# Shaping an antibody against an AtuA-like ferredoxin fold

The target is an AtuA-like ferredoxin-fold domain-containing protein, and the sequence here may be just one domain of it. The binding site combines helices, strands and loops, with both charged and hydrophobic side chains.

Target sequence: MSDVLLCDYAHARAGDKGNILSVAVFAYDPEHYAWLARELTVERVAGCLAHRRIGTVRRFELPNLSGLNFVVENALEGGVNASPGIDRHGKSLSYALLDLRLPAPS

The binder is an antibody Fv, with heavy (HC) and light (LC) chains each numbered sequentially. Residues without a chain label belong to the target.

Starting design: VH: EVQLLESGGDLIQPGGSLRLSCAASGVTLSDYAMSWVRQAPGKGLEWVSIILLGGNAKYADSVKGRFTISRDNSKNTLYLQMHSLRAEDTAVYYCARTGEGNTLDVWGKGTTVTVSS VL: DIVMTQSPSFLSASVGDRVTITCRASQGIQNLLAWYQQKPGKAPKLLIQAASTLQSGVPSRFSGSGSGTEFTLTISSLQPEDFATYYCQQGYKVRLTFGQGTKVEIK

Predicted structure:
């Protein structure tokens, strides 16, 4: 199997402040941090969230915690296709990321 | 406002099959990871299965290969398909919404499965 | 799987007593521990997430602490409605596991 599920290699936490959503992802094993940083790109995260009409996604590295923090700006809020009462606070987004399939670590 | 209501529990013989349903209101199930948890009579809580937002699932070892979690987004309903039922599967089955930190923040009332000859 | 062990399995206490229940994880789980209360015939109710964060509507006499492998739930002044079974649960991995439960009876 060339692909693996992110949830088998990392856990994720979501939070929000106003219209800014954050999702932090931490590798269970520090040996996998380099793989995580290589594979879990801004492009892959933005693609995972494209249906929510999000704004800019930025990534910050937390190597001492084997983690990555994604900051998602909600600059395009109010789209008619957004779910009413949807968790714009980003808490469900951690489970969307955990369901990503990534190339297996070498 | 968020409500989960399980159904489909029954008395069944060993080796039989059942499908449990969990109807949701006040929440869109496809926005959340969802779990099944069971509790045998007089016993503690046992996690059974989770389905993630993209449809990938994980199972407790005691049910793997026999149970299948799924959902139908058009009906806002979670399912647990159970095959090859055993006496040890006798329990109240709860569906639950999986919230932040993998906590179970909303629970249904449960549905009872009894596996007995 | 991560094994969660609660202590004690059973306790009996008087109204007004301070009650402490412990939960030990077989490996580090950071602060990703939840506590649940279950009354007879009812579904469990989430009390505490992230080891110490009290859920809305939960009385302030409930508190949680701990990180890593050892955690506690404290009821500062036990009330008659606190008769229940309490469970800890790790959320560190998506394969959740629960402690075996602690039954609290009021004398």
């Amino acid at each position: 199997m060339s692909d693996v599920l992110l949830c088998d290699y990392a856990h994720a936490r979501a939070g929000d402040k106003g219209n800014i959503l954050s999702v932090a992802v931490f590798a269970y094993d520090p040996e996998h941090y380099a793989w995580l940083a290589r594979e879990l790109t801004v492009e892959r995260v933005a693609g995972c969230l494209a249906h929510r009409r999000i704004g800019t996604v930025r990534r910050f590295e937390l190597p001492n915690l084997s983690g990555l923090n994604f900051v998602v700006e909600n600059a395009l809020e109010g789209g008619v296709n957004a779910s009413p009462g949807i968790d714009r606070h980003g808490k469900s987004l951690s489970y969307a990321l955990l369901d990503l399939r990534l190339p297996a670590p070498s | 406002e968020v409500q989960l209501l399980e159904s489909g529990g029954d008395l069944i013989q060993p080796g039989g099959s059942l499908r449990l349903s969990c109807a949701a209101s006040g929440v869109t199930l496809s926005d959340y990871a969802m779990s099944w948890v069971r509790q045998a009579p007089g016993k503690g809580l046992e996690w059974v299965s989770i389905i993630l937002l993209g449809g990938n699932a994980k199972y407790a070892d005691s049910v793997k290969g026999r149970f299948t979690i799924s959902r139908d987004n058009s009906k806002n309903t979670l399912y647990l398909q159970m095959h090859s039922l055993r006496a040890e599967d006798t329990a109240v089955y709860y569906c639950a919404r999986t919230g932040e930190g993998n906590t179970l923040d909303v629970w249904g009332k449960g549905t009872t499965v009894t596996v007995s000859s | 799987d991560i094994v969660m062990t609660q202590s004690p399995s059973f306790l009996s206490a008087s109204v007004g007593d301070r009650v402490t229940i412990t939960c030990r994880a077989s490996q580090g789980i950071q602060n990703l521990l939840a506590w649940y209360q279950q009354k007879p015939g009812k579904a469990p109710k989430l009390l505490i997430q992230a080891a110490s964060t009290l859920q809305s509507g939960v009385p302030s006499r409930f508190s949680g602490s701990g990180s890593g492998t050892e955690f506690t739930l404290t009821i500062s002044s036990l009330q008659p409605e606190d008769f229940a079974t309490y469970y800890c649960q790790q959320g560190y991995k998506v394969r959740l596991t629960f402690g075996q439960g602690t039954k609290v009876e009021i004398k």

Every structure and binding verdict here comes from computation, not measurement. Each variant is compared with its parent, the best design so far.

## The heavy-chain loops and their light-chain neighbors

The first variant changes HC aspartate 31 to isoleucine, HC leucine 52 to asparagine, HC lysine 58 to tyrosine and LC leucine 32 to serine. The predicted binding call is a large loss. The model cannot place this variant reliably. In the parent, HC Lys58 forms a salt bridge with Asp8, and the leucines lie against Cys7, Asp99 and His11, so losing both charge pairing and hydrophobic contact may be responsible.

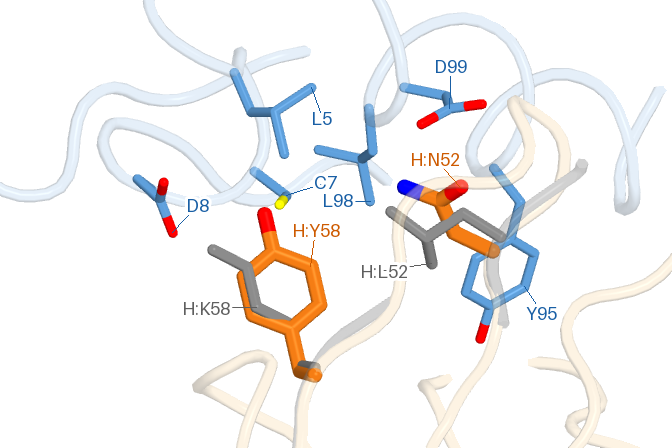
HC Asn52 and Tyr58 laid onto the parent's pose near Cys7, Asp8 and Asp99, with old side chains gray, new ones orange and target residues blue. The close-ups each come from a single predicted structure, whose polar contacts are dashed; only those that persist from model to model count as bonds in the text.

Next come HC tyrosine 32 to tryptophan, HC glycine 54 to arginine and HC glutamate 100 to aspartate. Together they increase predicted affinity. In CDR-H1, HC Trp32 covers Asp87, Lys91 and Ser92, where tyrosine only grazed Asp87. In CDR-H2, HC Arg54 adds a hydrogen bond to the Ala96 backbone. In CDR-H3, HC Asp100 keeps the bond to the Ala14 backbone, adding an Arg13 salt bridge and hydrogen bonds with Ser94 and the Lys91 backbone. Any of these could contribute, and all three carry forward.

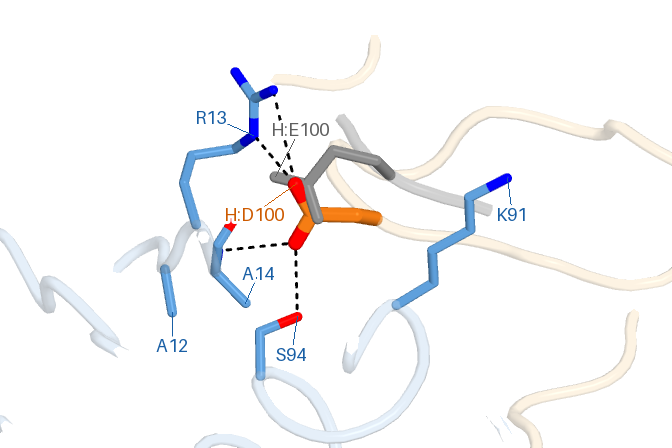
HC glutamate 100 to aspartate, beside Arg13, Ala14, Lys91 and Ser94.

Another variant takes HC tryptophan 32 to tyrosine, HC arginine 54 to glutamate, LC glutamine 30 to isoleucine and LC tyrosine 92 to leucine. The model suggests lower affinity than before. The smaller HC ring loses Asp87 and Lys91, while HC Glu54 gives up the Ala96 bond and brings negative charge beside Asp99. The LC contacts hold steady, which points tentatively to the HC mutations.

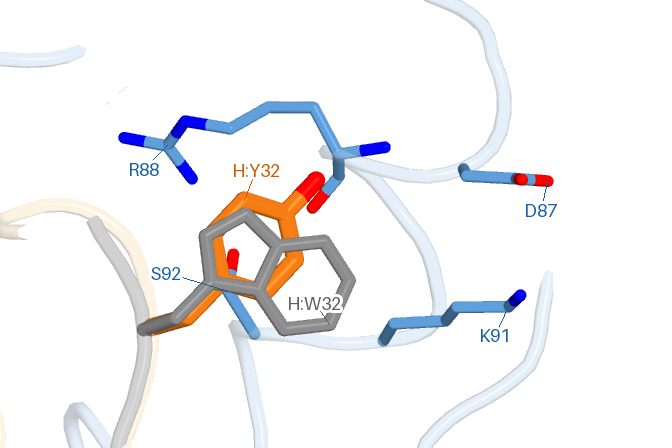
HC tryptophan 32 to tyrosine, near Asp87, Lys91 and Ser92.

## The surface around Tyr95 and Asp99

With HC leucine 52 to phenylalanine, HC glycine 99 to glutamate and LC glutamine 30 to asparagine, the computed call is a gain. HC Phe52 reaches Cys7 as well as Tyr95 and Asp99, plausibly filling the space better. HC Glu99 forms a salt bridge with Lys91, and the unchanged HC Arg54 forms one with Asp99. LC position 30 still only brushes His11. This becomes the parent.

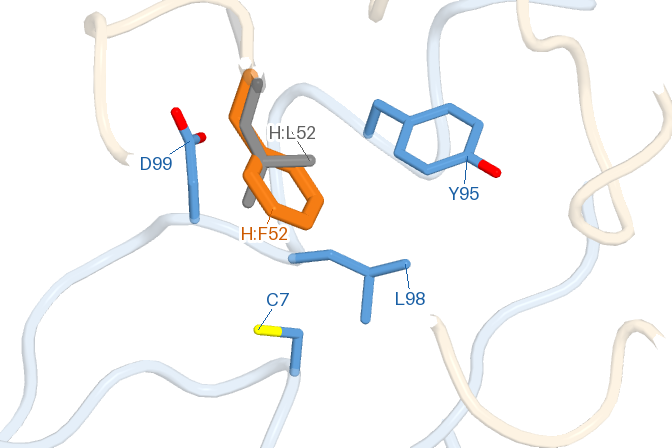
HC leucine 52 to phenylalanine, among Cys7, Tyr95, Leu98 and Asp99.

The next set is HC phenylalanine 52 to tryptophan, HC arginine 54 to phenylalanine, HC aspartate 100 to lysine and LC alanine 50 to glutamate. It sharply decreases predicted affinity. No dependable pose emerges. The mutations remove the charged partners of Asp99 and Arg13, and lysine would probably be repelled by Arg13 and Lys91.

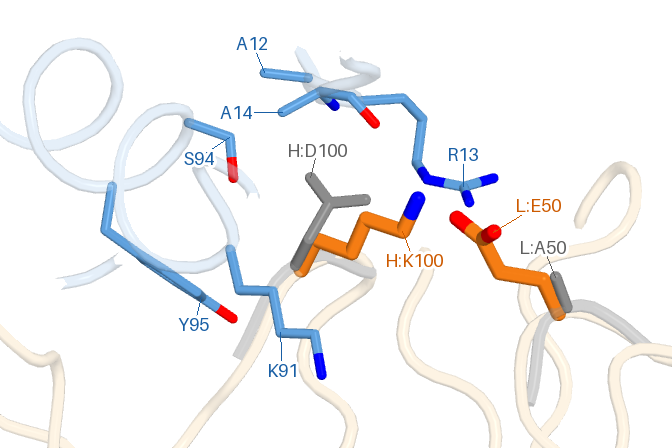
HC Lys100 and LC Glu50 laid onto the parent's pose near Arg13, Lys91 and Ser94.

For HC glycine 26 to alanine, HC phenylalanine 52 to tyrosine and HC arginine 54 to tryptophan, the model suggests much lower affinity. The binding geometry is uncertain. Tryptophan cannot replace arginine's salt bridge with Asp99, and tyrosine's hydroxyl may fit poorly near Cys7. The parent's backbone bond between HC Gly26 and Gly85 could also be affected.

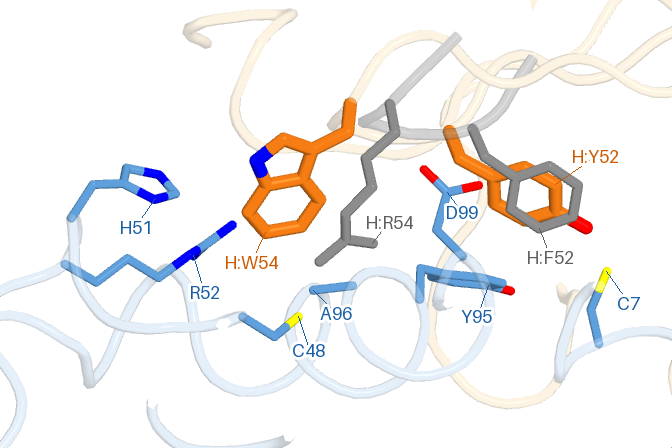
HC Trp54 and Tyr52, with Cys7, Tyr95, Ala96 and Asp99.

Combining HC tryptophan 32 to tyrosine, HC phenylalanine 52 to leucine and HC arginine 54 to glutamate gives a predicted loss. HC Tyr32 has no lasting contact, HC Leu52 falls short of Cys7, and HC Glu54 loses the Ala96 bond, the Leu100 contact and the Asp99 salt bridge. Its backbone still bonds to Asp99, so the missing interactions here are side-chain ones.

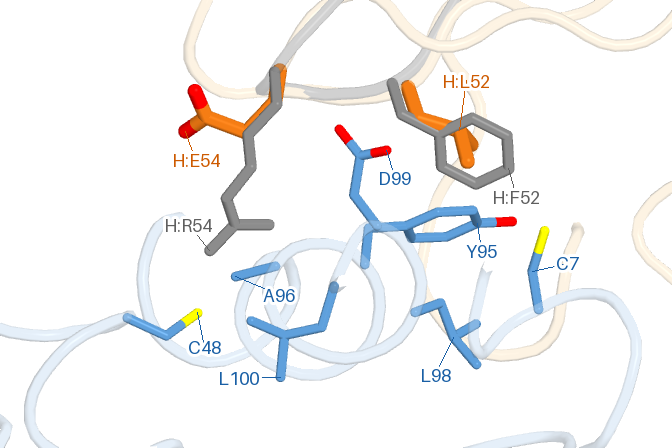
HC Leu52 and Glu54, near Cys7, Ala96, Asp99 and Leu100.

Changing HC arginine 54 to proline, HC glycine 55 to alanine and LC tyrosine 92 to threonine greatly decreases modelled affinity. The complex cannot be positioned with confidence. Proline has neither arginine's charge nor a backbone NH, and replacing the neighboring glycine may strain the turn beside Asp99. Threonine also offers less surface to His11 and Tyr28.

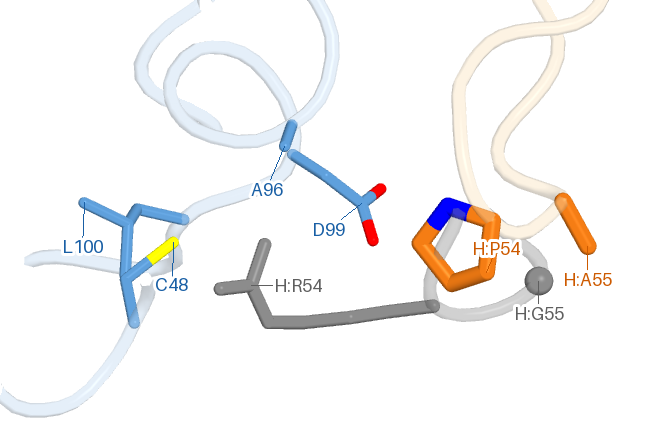
HC Pro54 and Ala55, near Ala96, Asp99 and Leu100.

With HC phenylalanine 52 to leucine, HC arginine 54 to alanine and LC tyrosine 92 to leucine, the model puts affinity lower than before. LC Leu92 keeps the contacts with His11 and Tyr28, but the HC loses Cys7 and arginine's side-chain bonds. Alanine is uncharged, so this set suffers even without placing an acid beside Asp99.

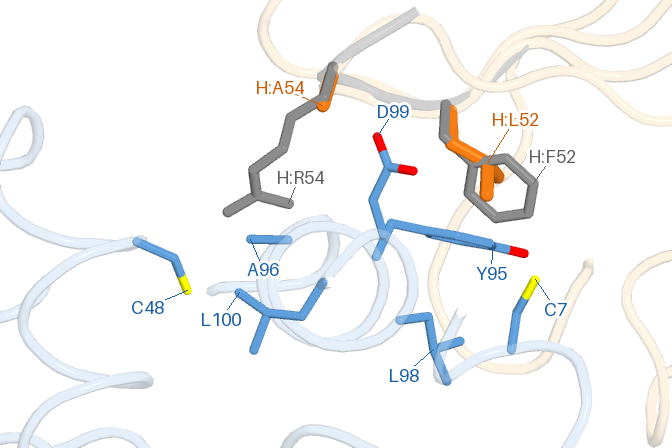
HC Leu52 and Ala54, near Cys7, Tyr95, Ala96 and Asp99.

## CDR-H2 and CDR-H3, from Cys7 to Lys91

The following variant has HC phenylalanine 52 to leucine, HC arginine 54 to glycine, HC glutamate 99 to valine and HC aspartate 100 to glutamate. The computed call is a large loss. Salt bridges to Asp99, Lys91 and Arg13 all disappear, as does the Cys7 contact. HC Glu100 retains the charge but not the Lys91 backbone bond, suggesting that length matters too.

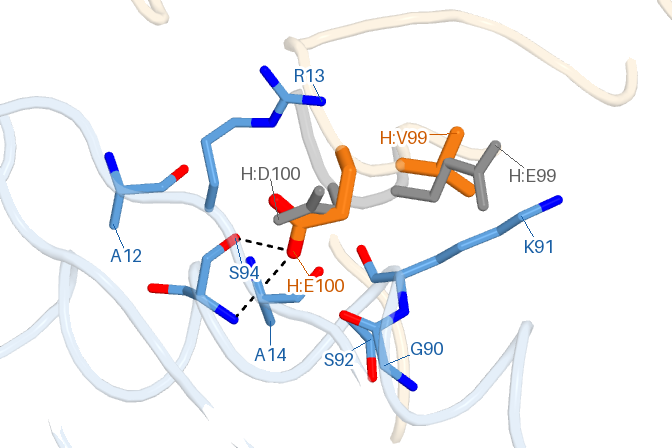
HC Glu100 and Val99, beside Arg13, Ala14, Lys91 and Ser94.

HC threonine 28 to serine, HC phenylalanine 52 to methionine and LC asparagine 31 to glycine leave predicted affinity essentially unaltered. Methionine reaches Cys7, Tyr95 and Asp99 just as phenylalanine does, so a ring seems optional. LC position 31 loses its Arg13 bond and HC Arg54 its salt bridge, perhaps offset by new contacts, including a bond from LC Asn30 to His11. The parent stays.

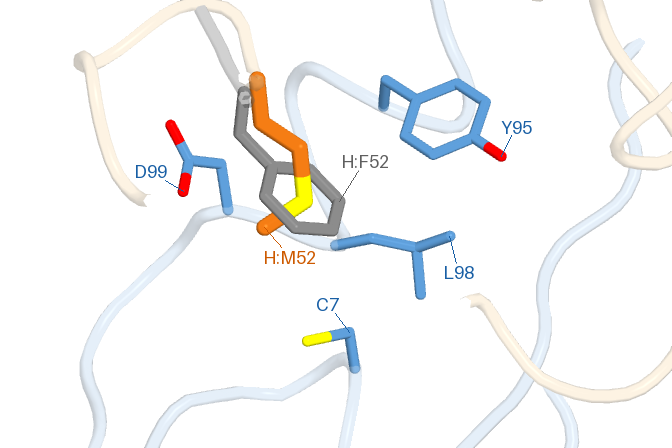
HC phenylalanine 52 to methionine, among Cys7, Tyr95 and Asp99.

For HC tryptophan 32 to tyrosine, HC phenylalanine 52 to leucine, HC arginine 54 to alanine and LC tyrosine 92 to leucine, the model suggests reduced affinity. The Cys7 contact and arginine's side-chain bonds go again, and HC Tyr32 only skims Asp87 and Ser92. The other three mutations already fared worse without it, so tyrosine's own cost is unclear.

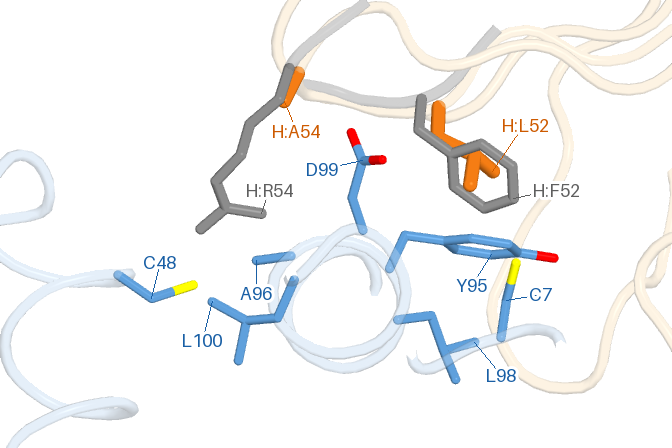
HC Leu52 and Ala54, with Cys7, Ala96, Asp99 and Leu100.

The predicted call for HC alanine 33 to glycine, HC phenylalanine 52 to leucine and HC aspartate 100 to glutamate is a loss. Glycine removes a methyl group resting against Tyr95, and leucine misses Cys7. HC Glu100 pairs with Arg13 this time but loses Lys91 and Ser94. Aspartate again appears better sized to satisfy all these partners at once.

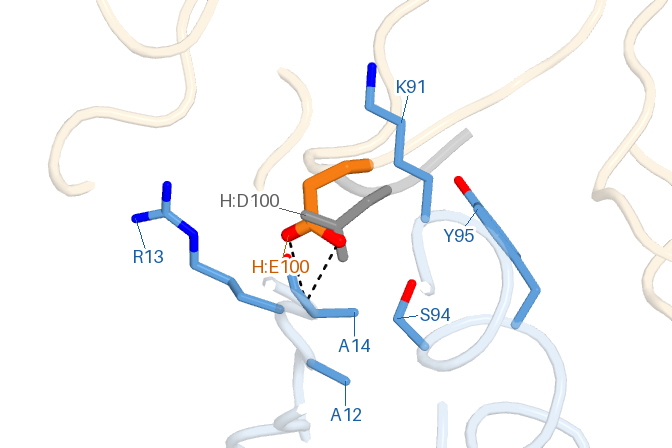
HC aspartate 100 to glutamate, near Arg13, Ala14, Lys91 and Ser94.

HC glycine 26 to tyrosine, HC aspartate 31 to leucine, HC aspartate 100 to tryptophan and LC lysine 93 to isoleucine together cut predicted affinity steeply. No trustworthy pose remains to inspect. A bulky indole probably cannot reproduce aspartate's polar network, though the other mutations could disturb contacts with Gly85, Ser92 and Tyr28.

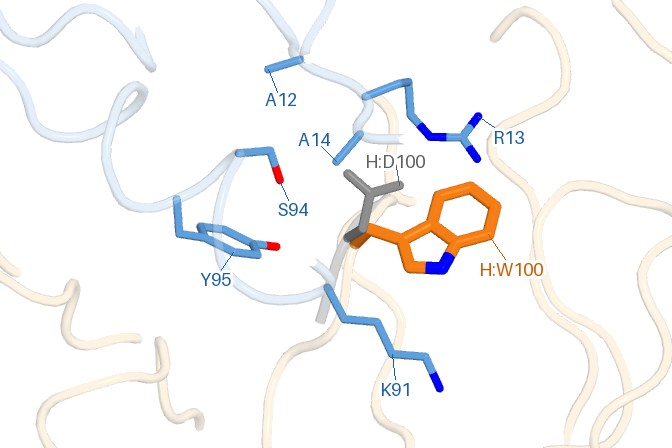
HC Trp100 laid onto the parent's pose beside Arg13, Ala14, Lys91 and Ser94.

## Around Arg101, Tyr95 and His11

With HC leucine 53 to glycine, HC asparagine 56 to threonine and HC threonine 98 to arginine, modelled affinity stays about where it was. HC Gly53 gives up Tyr95 and Ala96, HC Thr56 loses hydrogen bonds to Asp99 and Arg101, and HC Arg98 still lies against Tyr95. Small gains at Leu98 and Cys7 do not clearly explain this tolerance. The parent is kept.

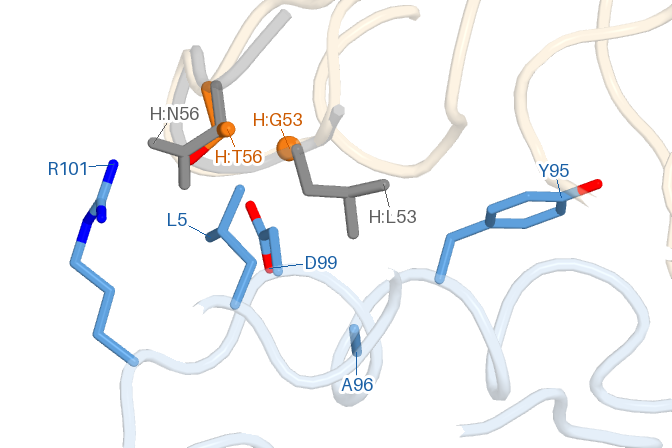
HC Thr56 and Gly53, near Leu5, Tyr95, Asp99 and Arg101.

For HC glycine 26 to serine, HC threonine 98 to methionine, LC leucine 32 to tyrosine and LC alanine 50 to serine, the predicted call is a gain. LC Tyr32 keeps its contact with His11 and Arg13 and adds a hydrogen bond to His11. LC Ser50 bonds to Arg13, which alanine did not steadily reach. HC Met98 stays against Tyr95, while HC Ser26 loses the Gly85 backbone bond. The new hydroxyls are a plausible, though unisolated, source of the gain, and all four mutations are kept.

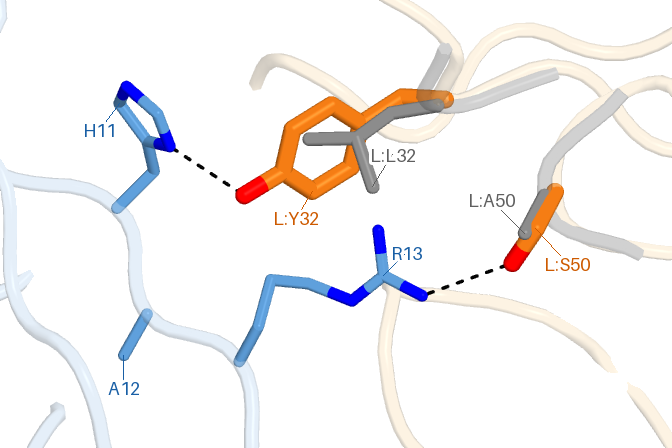
LC Tyr32 and Ser50, beside His11, Ala12 and Arg13.

## The whole interface

That last variant is the best overall, predicted to bind far better than the start, with a confidently modelled interface. It carries HC Ser26, Trp32, Phe52, Arg54, Met98, Glu99 and Asp100, plus LC Asn30, Tyr32 and Ser50.

Final design: VH: EVQLLESGGDLIQPGGSLRLSCAASSVTLSDWAMSWVRQAPGKGLEWVSIIFLRGNAKYADSVKGRFTISRDNSKNTLYLQMHSLRAEDTAVYYCARMEDGNTLDVWGKGTTVTVSS VL: DIVMTQSPSFLSASVGDRVTITCRASQGINNYLAWYQQKPGKAPKLLIQSASTLQSGVPSRFSGSGSGTEFTLTISSLQPEDFATYYCQQGYKVRLTFGQGTKVEIK

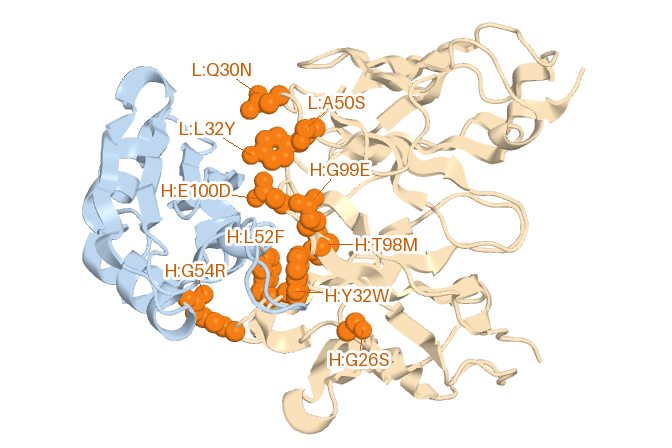
The final complex, with the target pale blue, the binder pale orange and side chains that differ from the start as orange spheres.

The predictions, all from combined mutations, favor hydrophobic contact around Tyr95 flanked by complementary charges. HC position 52 suits phenylalanine or methionine, long enough to reach Cys7, with HC Ala33 and Met98 also against Tyr95. HC position 32 suits a broad tryptophan ring across Asp87, Lys91 and Ser92.

For charge, they favor HC Arg54 facing Asp99, HC Lys58 facing Asp8, and a short aspartate at HC position 100 among Arg13, Ala14, Lys91 and Ser94. HC Glu99 lies against Lys91, although its salt bridge is absent from the final model. On the LC, hydroxyls at positions 32 and 50 suit His11 and Arg13.

The predictions argue against replacing HC Arg54 with acidic, small, aromatic or proline residues, against shrinking HC Trp32 or returning HC position 52 to leucine, and against lengthening, enlarging or reversing the charge of HC Asp100.